# Designing a nanobody against RelE

Our target was the bacterial addiction module toxin RelE.

Target sequence: MKVIVRAKAKDDIDDLFAWIAKDNSTVAIKMVVNVHAHINRLETDGLAHMGHAGTVAGTLELVVYPYIIVYKVYERREIVIISVVHGARNR

Starting nanobody, numbered sequentially along the chain: QVQLQESGGGLVQAGGSLRLSCAASAAILRFYAMGWYRQAPGKERAAAAAALILETTIAADSVKGRFTISRDNAKNTVYLQMNSLKPEDTAVYYCAAIDAYTVEDAYWGQGTQVTVSS

Predicted starting complex, target first:
């Protein structure tokens, strides 16, 4: 499986880093590391569908508390990371 | 078990450039998220300046476009290229390694002083 992080999701990750870094830059880096580690696991054979059905039809959601990775699996063995949102936020 | 050693610090004039190096004691850099932190004079703790997480780079807003982090796995070394240096970049710079899956522990180098004069 090939994972593609689209520009929106990249911006979301930058935004969560900046938000957390206001209080603690080490925690901010660790959260970004954790988000990327979960995204990377989606490339592992058999794990692409480990997220639950998303609120938008055709999407999957993988929780990395307190954030949610919103993604889609395509037939050509591609995974597109659509967004990374805070779980307390209205999506 | 991971030992990190920074080098390349020194005194430089504003507008100048420096390249910091962080040598790791073992061939482990591809398993860790690598970051550069800096502690400015009078601050209680170091704050992240830049990080390399998998193949993604992140930089603090204050250094975006000026600092570039990179990695050479064959040499077990991480670099921080610092351009357009400003006096506010004066700090002790630390290299850190964070396990990408546990995120519980970080390994720190001893630090290297960067002083930017006006």

Every structure and outcome here was computed, so what we say about binding reflects predicted interfaces, with no experiment behind it.

## The binding loops

We began with A33→I in the binder's CDR1. The starting design could not be placed reliably on the target, so the alanine had no contacts we could name. Carrying A33→I, the modelled complex appeared less stable than the running best, which was simply the starting design. The placement stayed uncertain, leaving no structural explanation.

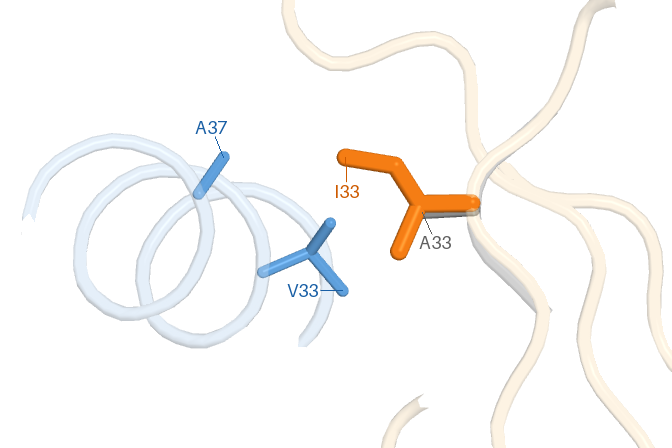
Binder A33→I near target V33 and A37, with the old binder laid onto the new pose, the old side chain gray, the new one orange and target residues blue. The close-ups each come from a single predicted structure, whose polar contacts are dashed; the text follows the consensus of the predictions, so the two can differ.

Step two was I98→L in the binder's CDR3, again with no known partner. Introducing this mutation, which only moves the branch point of the side chain, decreased predicted affinity. No dependable pose emerged, and we kept the isoleucine.

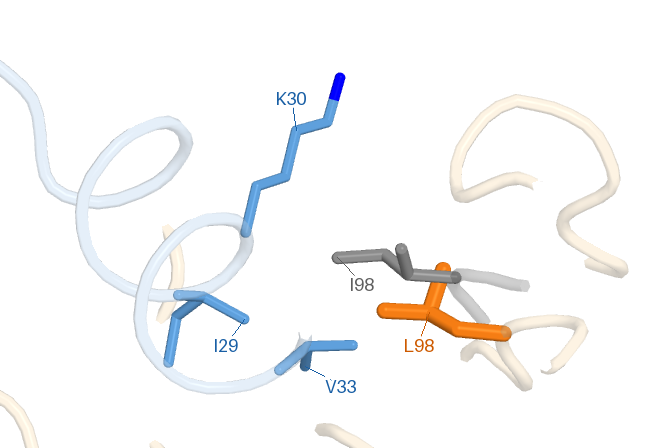
Binder I98→L with target I29, K30 and V33.

Step three combined L54→I in CDR2 with A100→S and Y101→Q in CDR3, none of which had established contacts. After these mutations, the binder showed a predicted loss in affinity relative to the running best. CDR3 had become more polar, but without a settled pose we could not say whether that mattered.

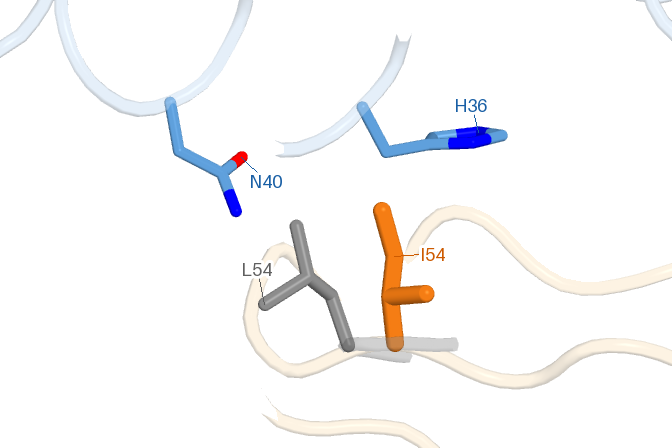
Binder L54→I beside target H36 and N40.

In step four, the still unplaced binder had two side chains cut back, through I58→A in CDR2 and D99→G in CDR3. With this pair, the computed complex looked less stable than the running best, and its geometry remained unclear. Glycine can loosen a loop, though here that was only a guess.

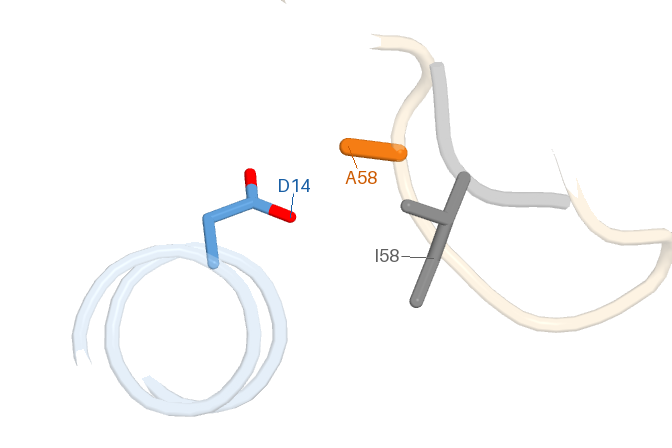
Binder I58→A near target D14, with the old binder overlaid on the new pose.

Step five, T57→D, put a negative charge at a CDR2 position with no assigned partner. Introducing it lowered the expected affinity. Once more, we had no trustworthy contacts to interpret.

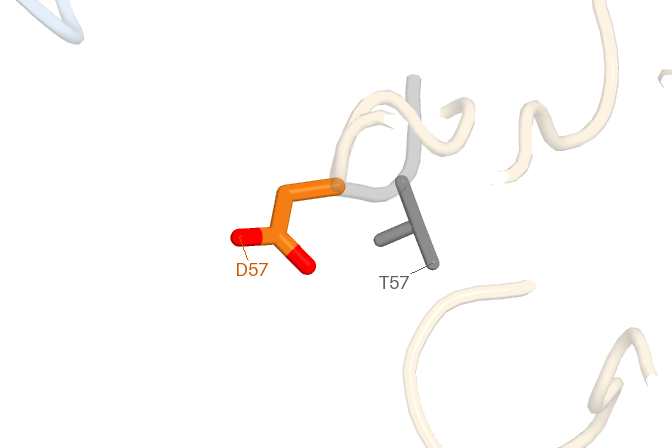
Binder T57→D, with no target residue near enough to draw.

Step six changed CDR2 more broadly, with A51→K, L54→I and I58→V, all at positions whose contacts were unknown. After these mutations, predicted affinity fell below that of the running best. The binder still had no clear position, and we could not single out a cause.

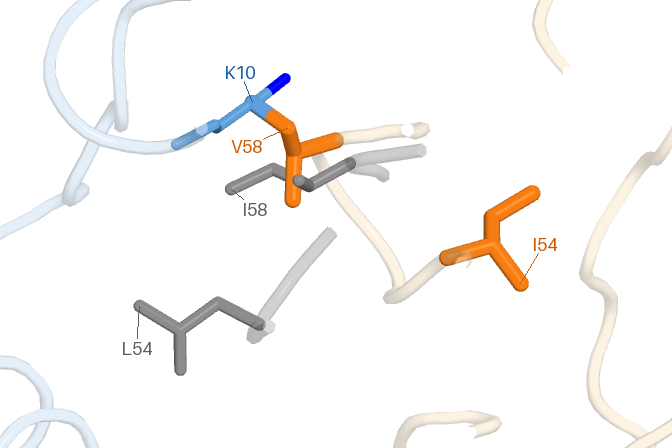
Binder I58→V and L54→I with target K10, the old binder overlaid on the new pose.

Step seven, E104→D, shortened an acidic CDR3 side chain that likewise had no defined partner. Carrying the aspartate, the modelled complex appeared less stable than the running best. The pose was again unresolved, so we stayed with the starting sequence.

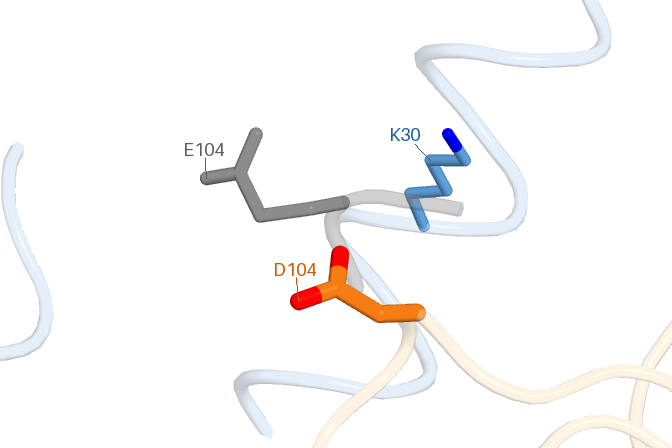
Binder E104→D near target K30.

Step eight brought together I53→L in CDR2 with Y101→R and A106→I in CDR3, again without earlier contacts to go on. Introducing them greatly increased predicted affinity, and we carried all three forward as the running best.

Now we had an interface to read. Binder L53 rested against target N40, and binder I106 against target T26 and K30, toward the opposite end of the same helix. Binder R101 found no consistent partner. Isoleucine plausibly reached nonpolar surface that alanine could not, such as the threonine methyl and the lysine's carbon chain, but this step did not separate the three contributions.

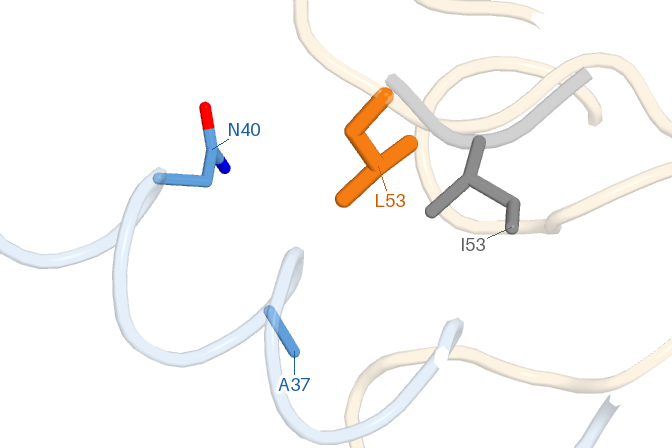
Binder I53→L near target A37 and N40, with the old binder overlaid on the new pose.

## Along the target helix from T26 to N40

In step nine, L53→F put an aromatic ring where the binder's leucine had met target N40. After this mutation, predicted affinity was about level with the running best, and we kept leucine. The ring covered target H36, A37 and N40, and binder I58 picked up target I29. However, binder L54 left target N40, and binder T56 lost its hydrogen bond to target H36. The gains and losses may have cancelled.

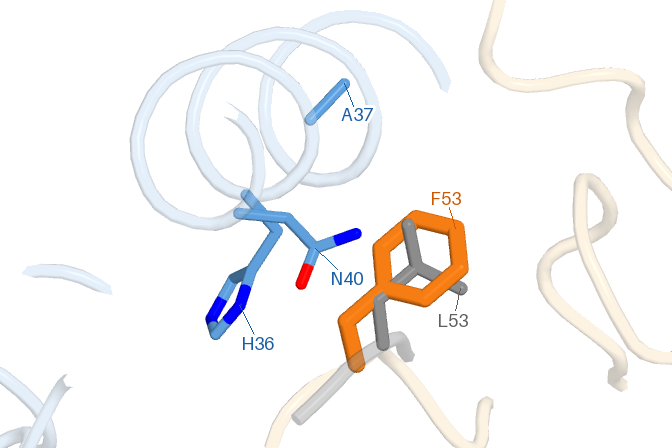
Binder L53→F against target H36, A37 and N40.

Step ten paired I98→L with I106→T. Binder I98 had only grazed target I29 and K30, while I106 lay against target T26 and K30. Carrying both mutations, the modelled complex appeared far less stable than the running best, and the binder could no longer be placed reliably. A smaller, polar threonine may have weakened the packing at 106, although I98→L had also been unfavorable alone in the starting design.

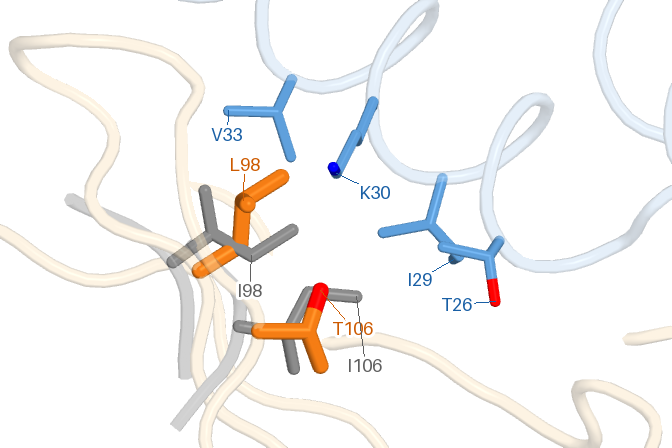
Binder I98→L and I106→T with target T26, I29, K30 and V33.

Step eleven made T56→N, T57→H and V103→T. Binder T56 had leaned on target H36 and hydrogen-bonded to it, T57 had no regular partner, and V103 sat against target K30, V33 and N34. Introducing the three mutations decreased predicted affinity. Binder N56 preserved both kinds of contact with target H36, and binder H57 brushed target D14, but binder T103 kept only target V33 and N34. Trading a valine methyl for a hydroxyl may have cost useful packing on target K30, though the CDR2 mutations could also have contributed.

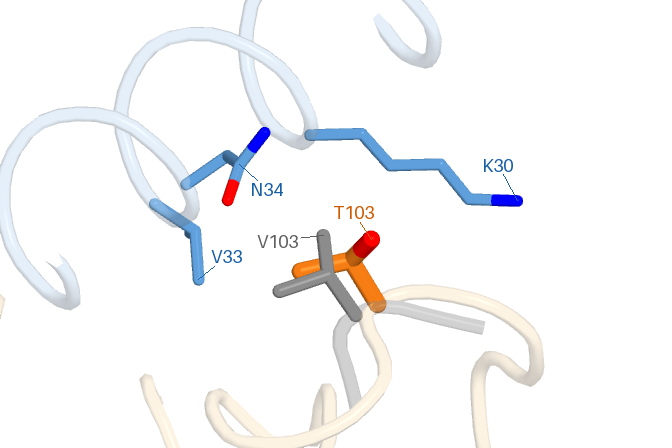
Binder V103→T beside target K30, V33 and N34.

Step twelve replaced two binder leucines, both touching target N40, with amides: L53→N and L54→Q. After these mutations, the binder was predicted to bind about as well as the running best, which stayed in place. Binder N53 only skimmed target H36 and N40, and Q54 made no lasting contact. That suggested the leucines' packing on target N40 was contributing little in this design.

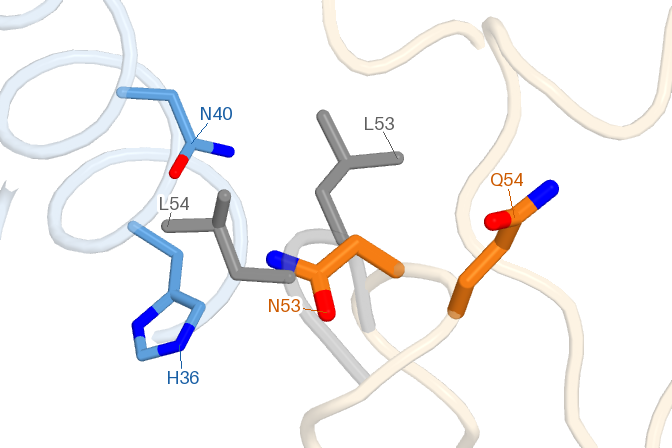
Binder L53→N and L54→Q near target H36 and N40, with the old binder overlaid on the new pose.

## CDR3 near target K30 and V33

Step thirteen combined V103→M with I106→A. Both old binder residues had contacted target K30, with the valine also on target V33 and N34 and the isoleucine on target T26. With this pair, the computed complex looked far less stable than the running best, and no dependable pose remained. As in step ten, shrinking binder I106 accompanied a large loss. That pointed to a need for hydrophobic bulk there, but each time a second mutation clouded the inference.

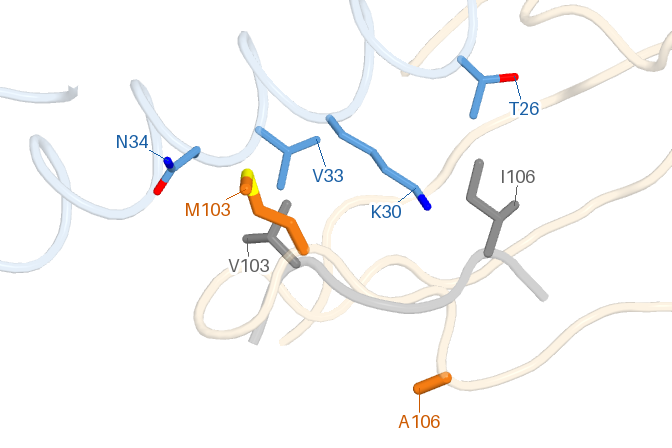
Binder V103→M and I106→A with target T26, K30, V33 and N34.

Step fourteen was V103→Y alone, at the binder position facing target K30, V33 and N34. Introducing tyrosine reduced the expected affinity. The ring retained target V33 and N34 but lost K30. Farther away, target T26 lost both its hydrogen bond with binder Y37 and its packing with binder I106. The larger residue probably nudged this side of the binder away from the helix.

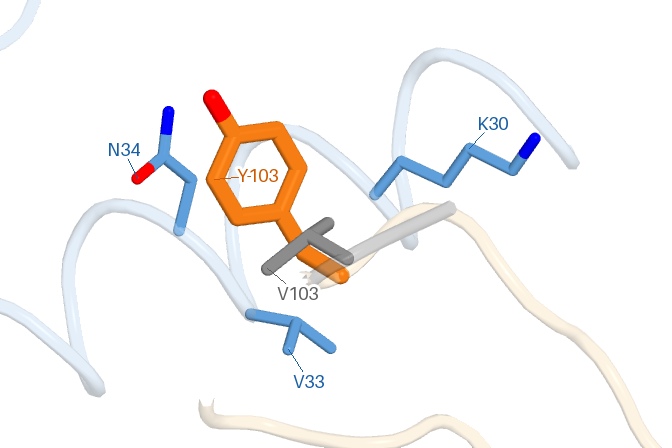
Binder V103→Y with target K30, V33 and N34.

Step fifteen reversed a charge with E104→R, where the binder's glutamate had a backbone hydrogen bond to target K30. After the reversal, the binder showed rough parity in predicted affinity with the running best, and we kept glutamate. You might expect arginine beside lysine to be costly, but the backbone bond survived, and the side chain's charge apparently mattered little.

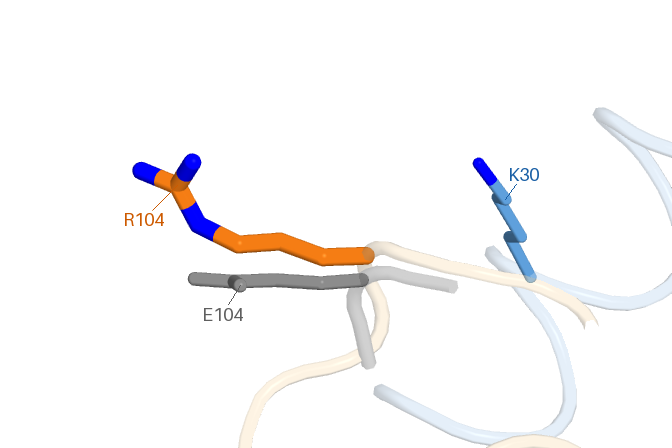
Binder E104→R beside target K30.

In step sixteen, A100→L enlarged a binder residue that had lightly touched target V33 and A37. Carrying leucine there, the modelled complex appeared less stable than the running best. Binder L100 did settle against target V33, H36 and A37, while binder L53 gained target H36 and binder L54 moved from target N40 to V3. But binder T56 lost both its packing and its hydrogen bond with target H36. A snugger fit in one loop seemed to come at the expense of another.

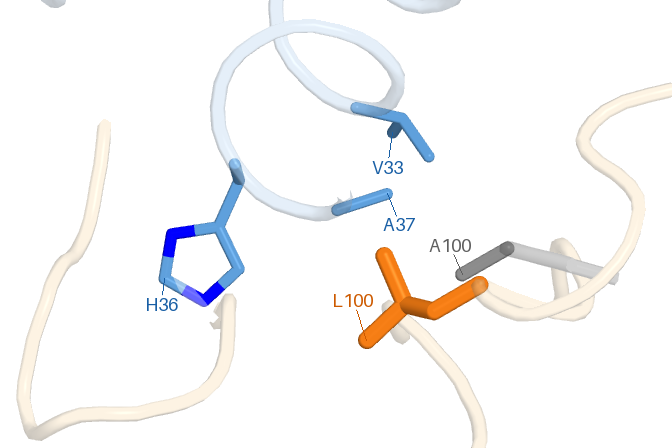
Binder A100→L against target V33, H36 and A37.

## Around target H36 and the neighboring helix

Step seventeen paired I58→V with D105→R. Binder I58 had rested on target F17 and V32, whereas D105 had no persistent contact. Introducing the pair increased predicted affinity, and both mutations entered the running best.

Binder V58 now lay against target I13, D14 and F17. Binder L54 reached target V5, binder E55 formed a backbone hydrogen bond to target K10, and binder T56 packed against that same lysine. In exchange, binder L54 gave up target N40 and binder I106 gave up target T26. The shorter valine may have let CDR2 settle toward the target helix bearing K10 and F17. Binder R105 remained without a steady partner, but we could not exclude an effect of its charge.

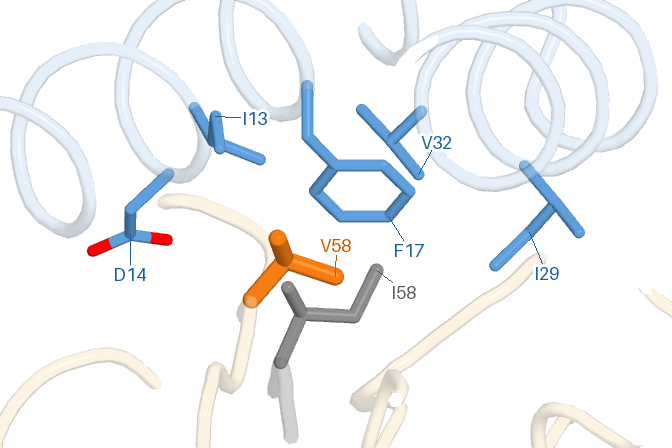
Binder I58→V among target I13, D14, F17, I29 and V32.

Step eighteen made L52→Q, L53→F and V103→I. In the running best, binder L52 sat against target V32 and H36, binder L53 had a backbone hydrogen bond to target H36, and binder V103 met target K30 and V33. After these mutations, the binder showed a large predicted loss in affinity, and its placement became uncertain. Putting polar glutamine on a hydrophobic contact was a plausible cause, as was crowding at 103. L53→F had been tolerated before, though in an earlier design, so none of the three could be cleared.

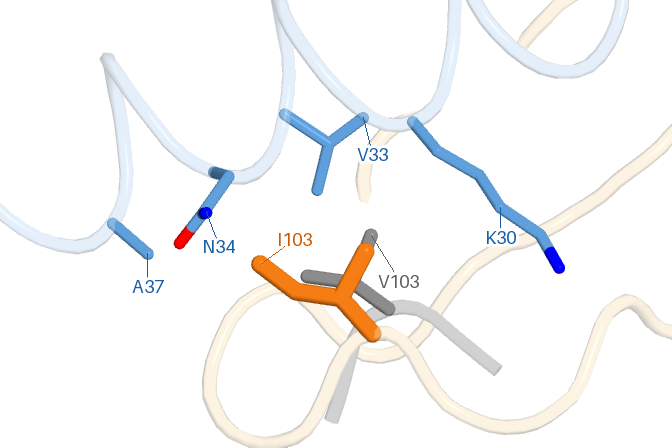
Binder V103→I with target K30, V33, N34 and A37.

Step nineteen was Y32→E in the binder's CDR1, where tyrosine had made no consistent target contact. Carrying glutamate, the modelled complex appeared more stable than the running best, and we kept the mutation. Binder E32 lay along target V33, H36 and A37 and hydrogen-bonded to H36 and N40. Its methylenes probably suited the helix surface, while its carboxylate accepted bonds from the histidine and asparagine. CDR3 adjusted too: binder I98 shifted from target K30 to I29, binder V103 left target V33, and binder E104 lost its backbone bond to target K30.

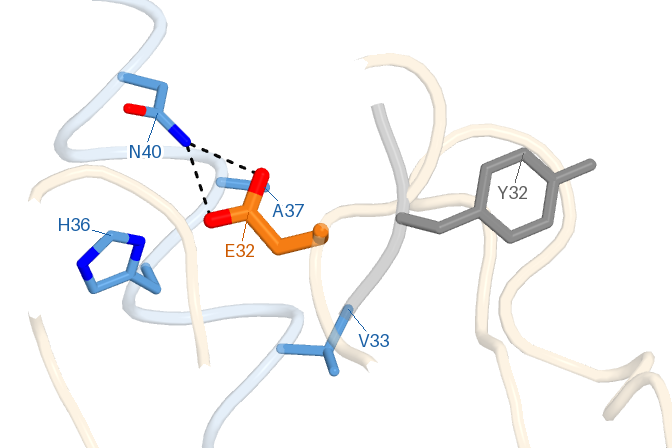
Binder Y32→E with target V33, H36, A37 and N40.

## The whole interface

The overall best design carried Y32→E, I53→L, I58→V, Y101→R, D105→R and A106→I. It had a confidently modelled interface and was predicted to bind far better than the start.

Final sequence: QVQLQESGGGLVQAGGSLRLSCAASAAILRFEAMGWYRQAPGKERAAAAAALLLETTVAADSVKGRFTISRDNAKNTVYLQMNSLKPEDTAVYYCAAIDARTVERIYWGQGTQVTVSS

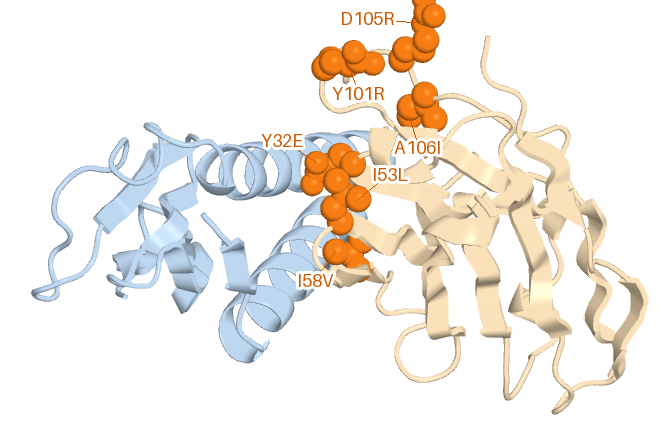
The final complex, with the target pale blue, the binder pale orange and side chains that differ from the start as orange spheres.

So what did this target want from a binder? The predictions favored surrounding target H36 with both packing and hydrogen bonds. That meant glutamate at binder position 32, the only gain traced to a single mutation, along with hydrophobic L52 and a small hydrogen-bonding residue such as threonine at 56. Binder L53 contributed a backbone bond, and binder L54 spanned target H36 and the strand residues V3 and V5.

On the neighboring helix, the favored design set a compact valine at binder position 58 against target I13, D14 and F17. Binder E55 and A59 made backbone bonds to target K10 and D14, respectively. The framework took part as well: binder K64 formed a salt bridge with target D14, binder Y37 hydrogen-bonded to target T26, and binder A47 nestled against target F17 and I29, with a backbone bond to S25.

In CDR3, the predictions favored branched hydrophobic residues, with binder I98 on target I29 and V33, and binder V103 on target K30. Binder I106 also looked worth keeping, although its support came from combined mutations and it was not among the final design's main contacts.

The predictions argued against bulky replacements such as leucine at binder position 100 or tyrosine at 103 and, less certainly, against polar residues at 52, 103 and 106. They favored side chains that fitted their own patch while leaving the binder's hold on target H36 and T26 intact.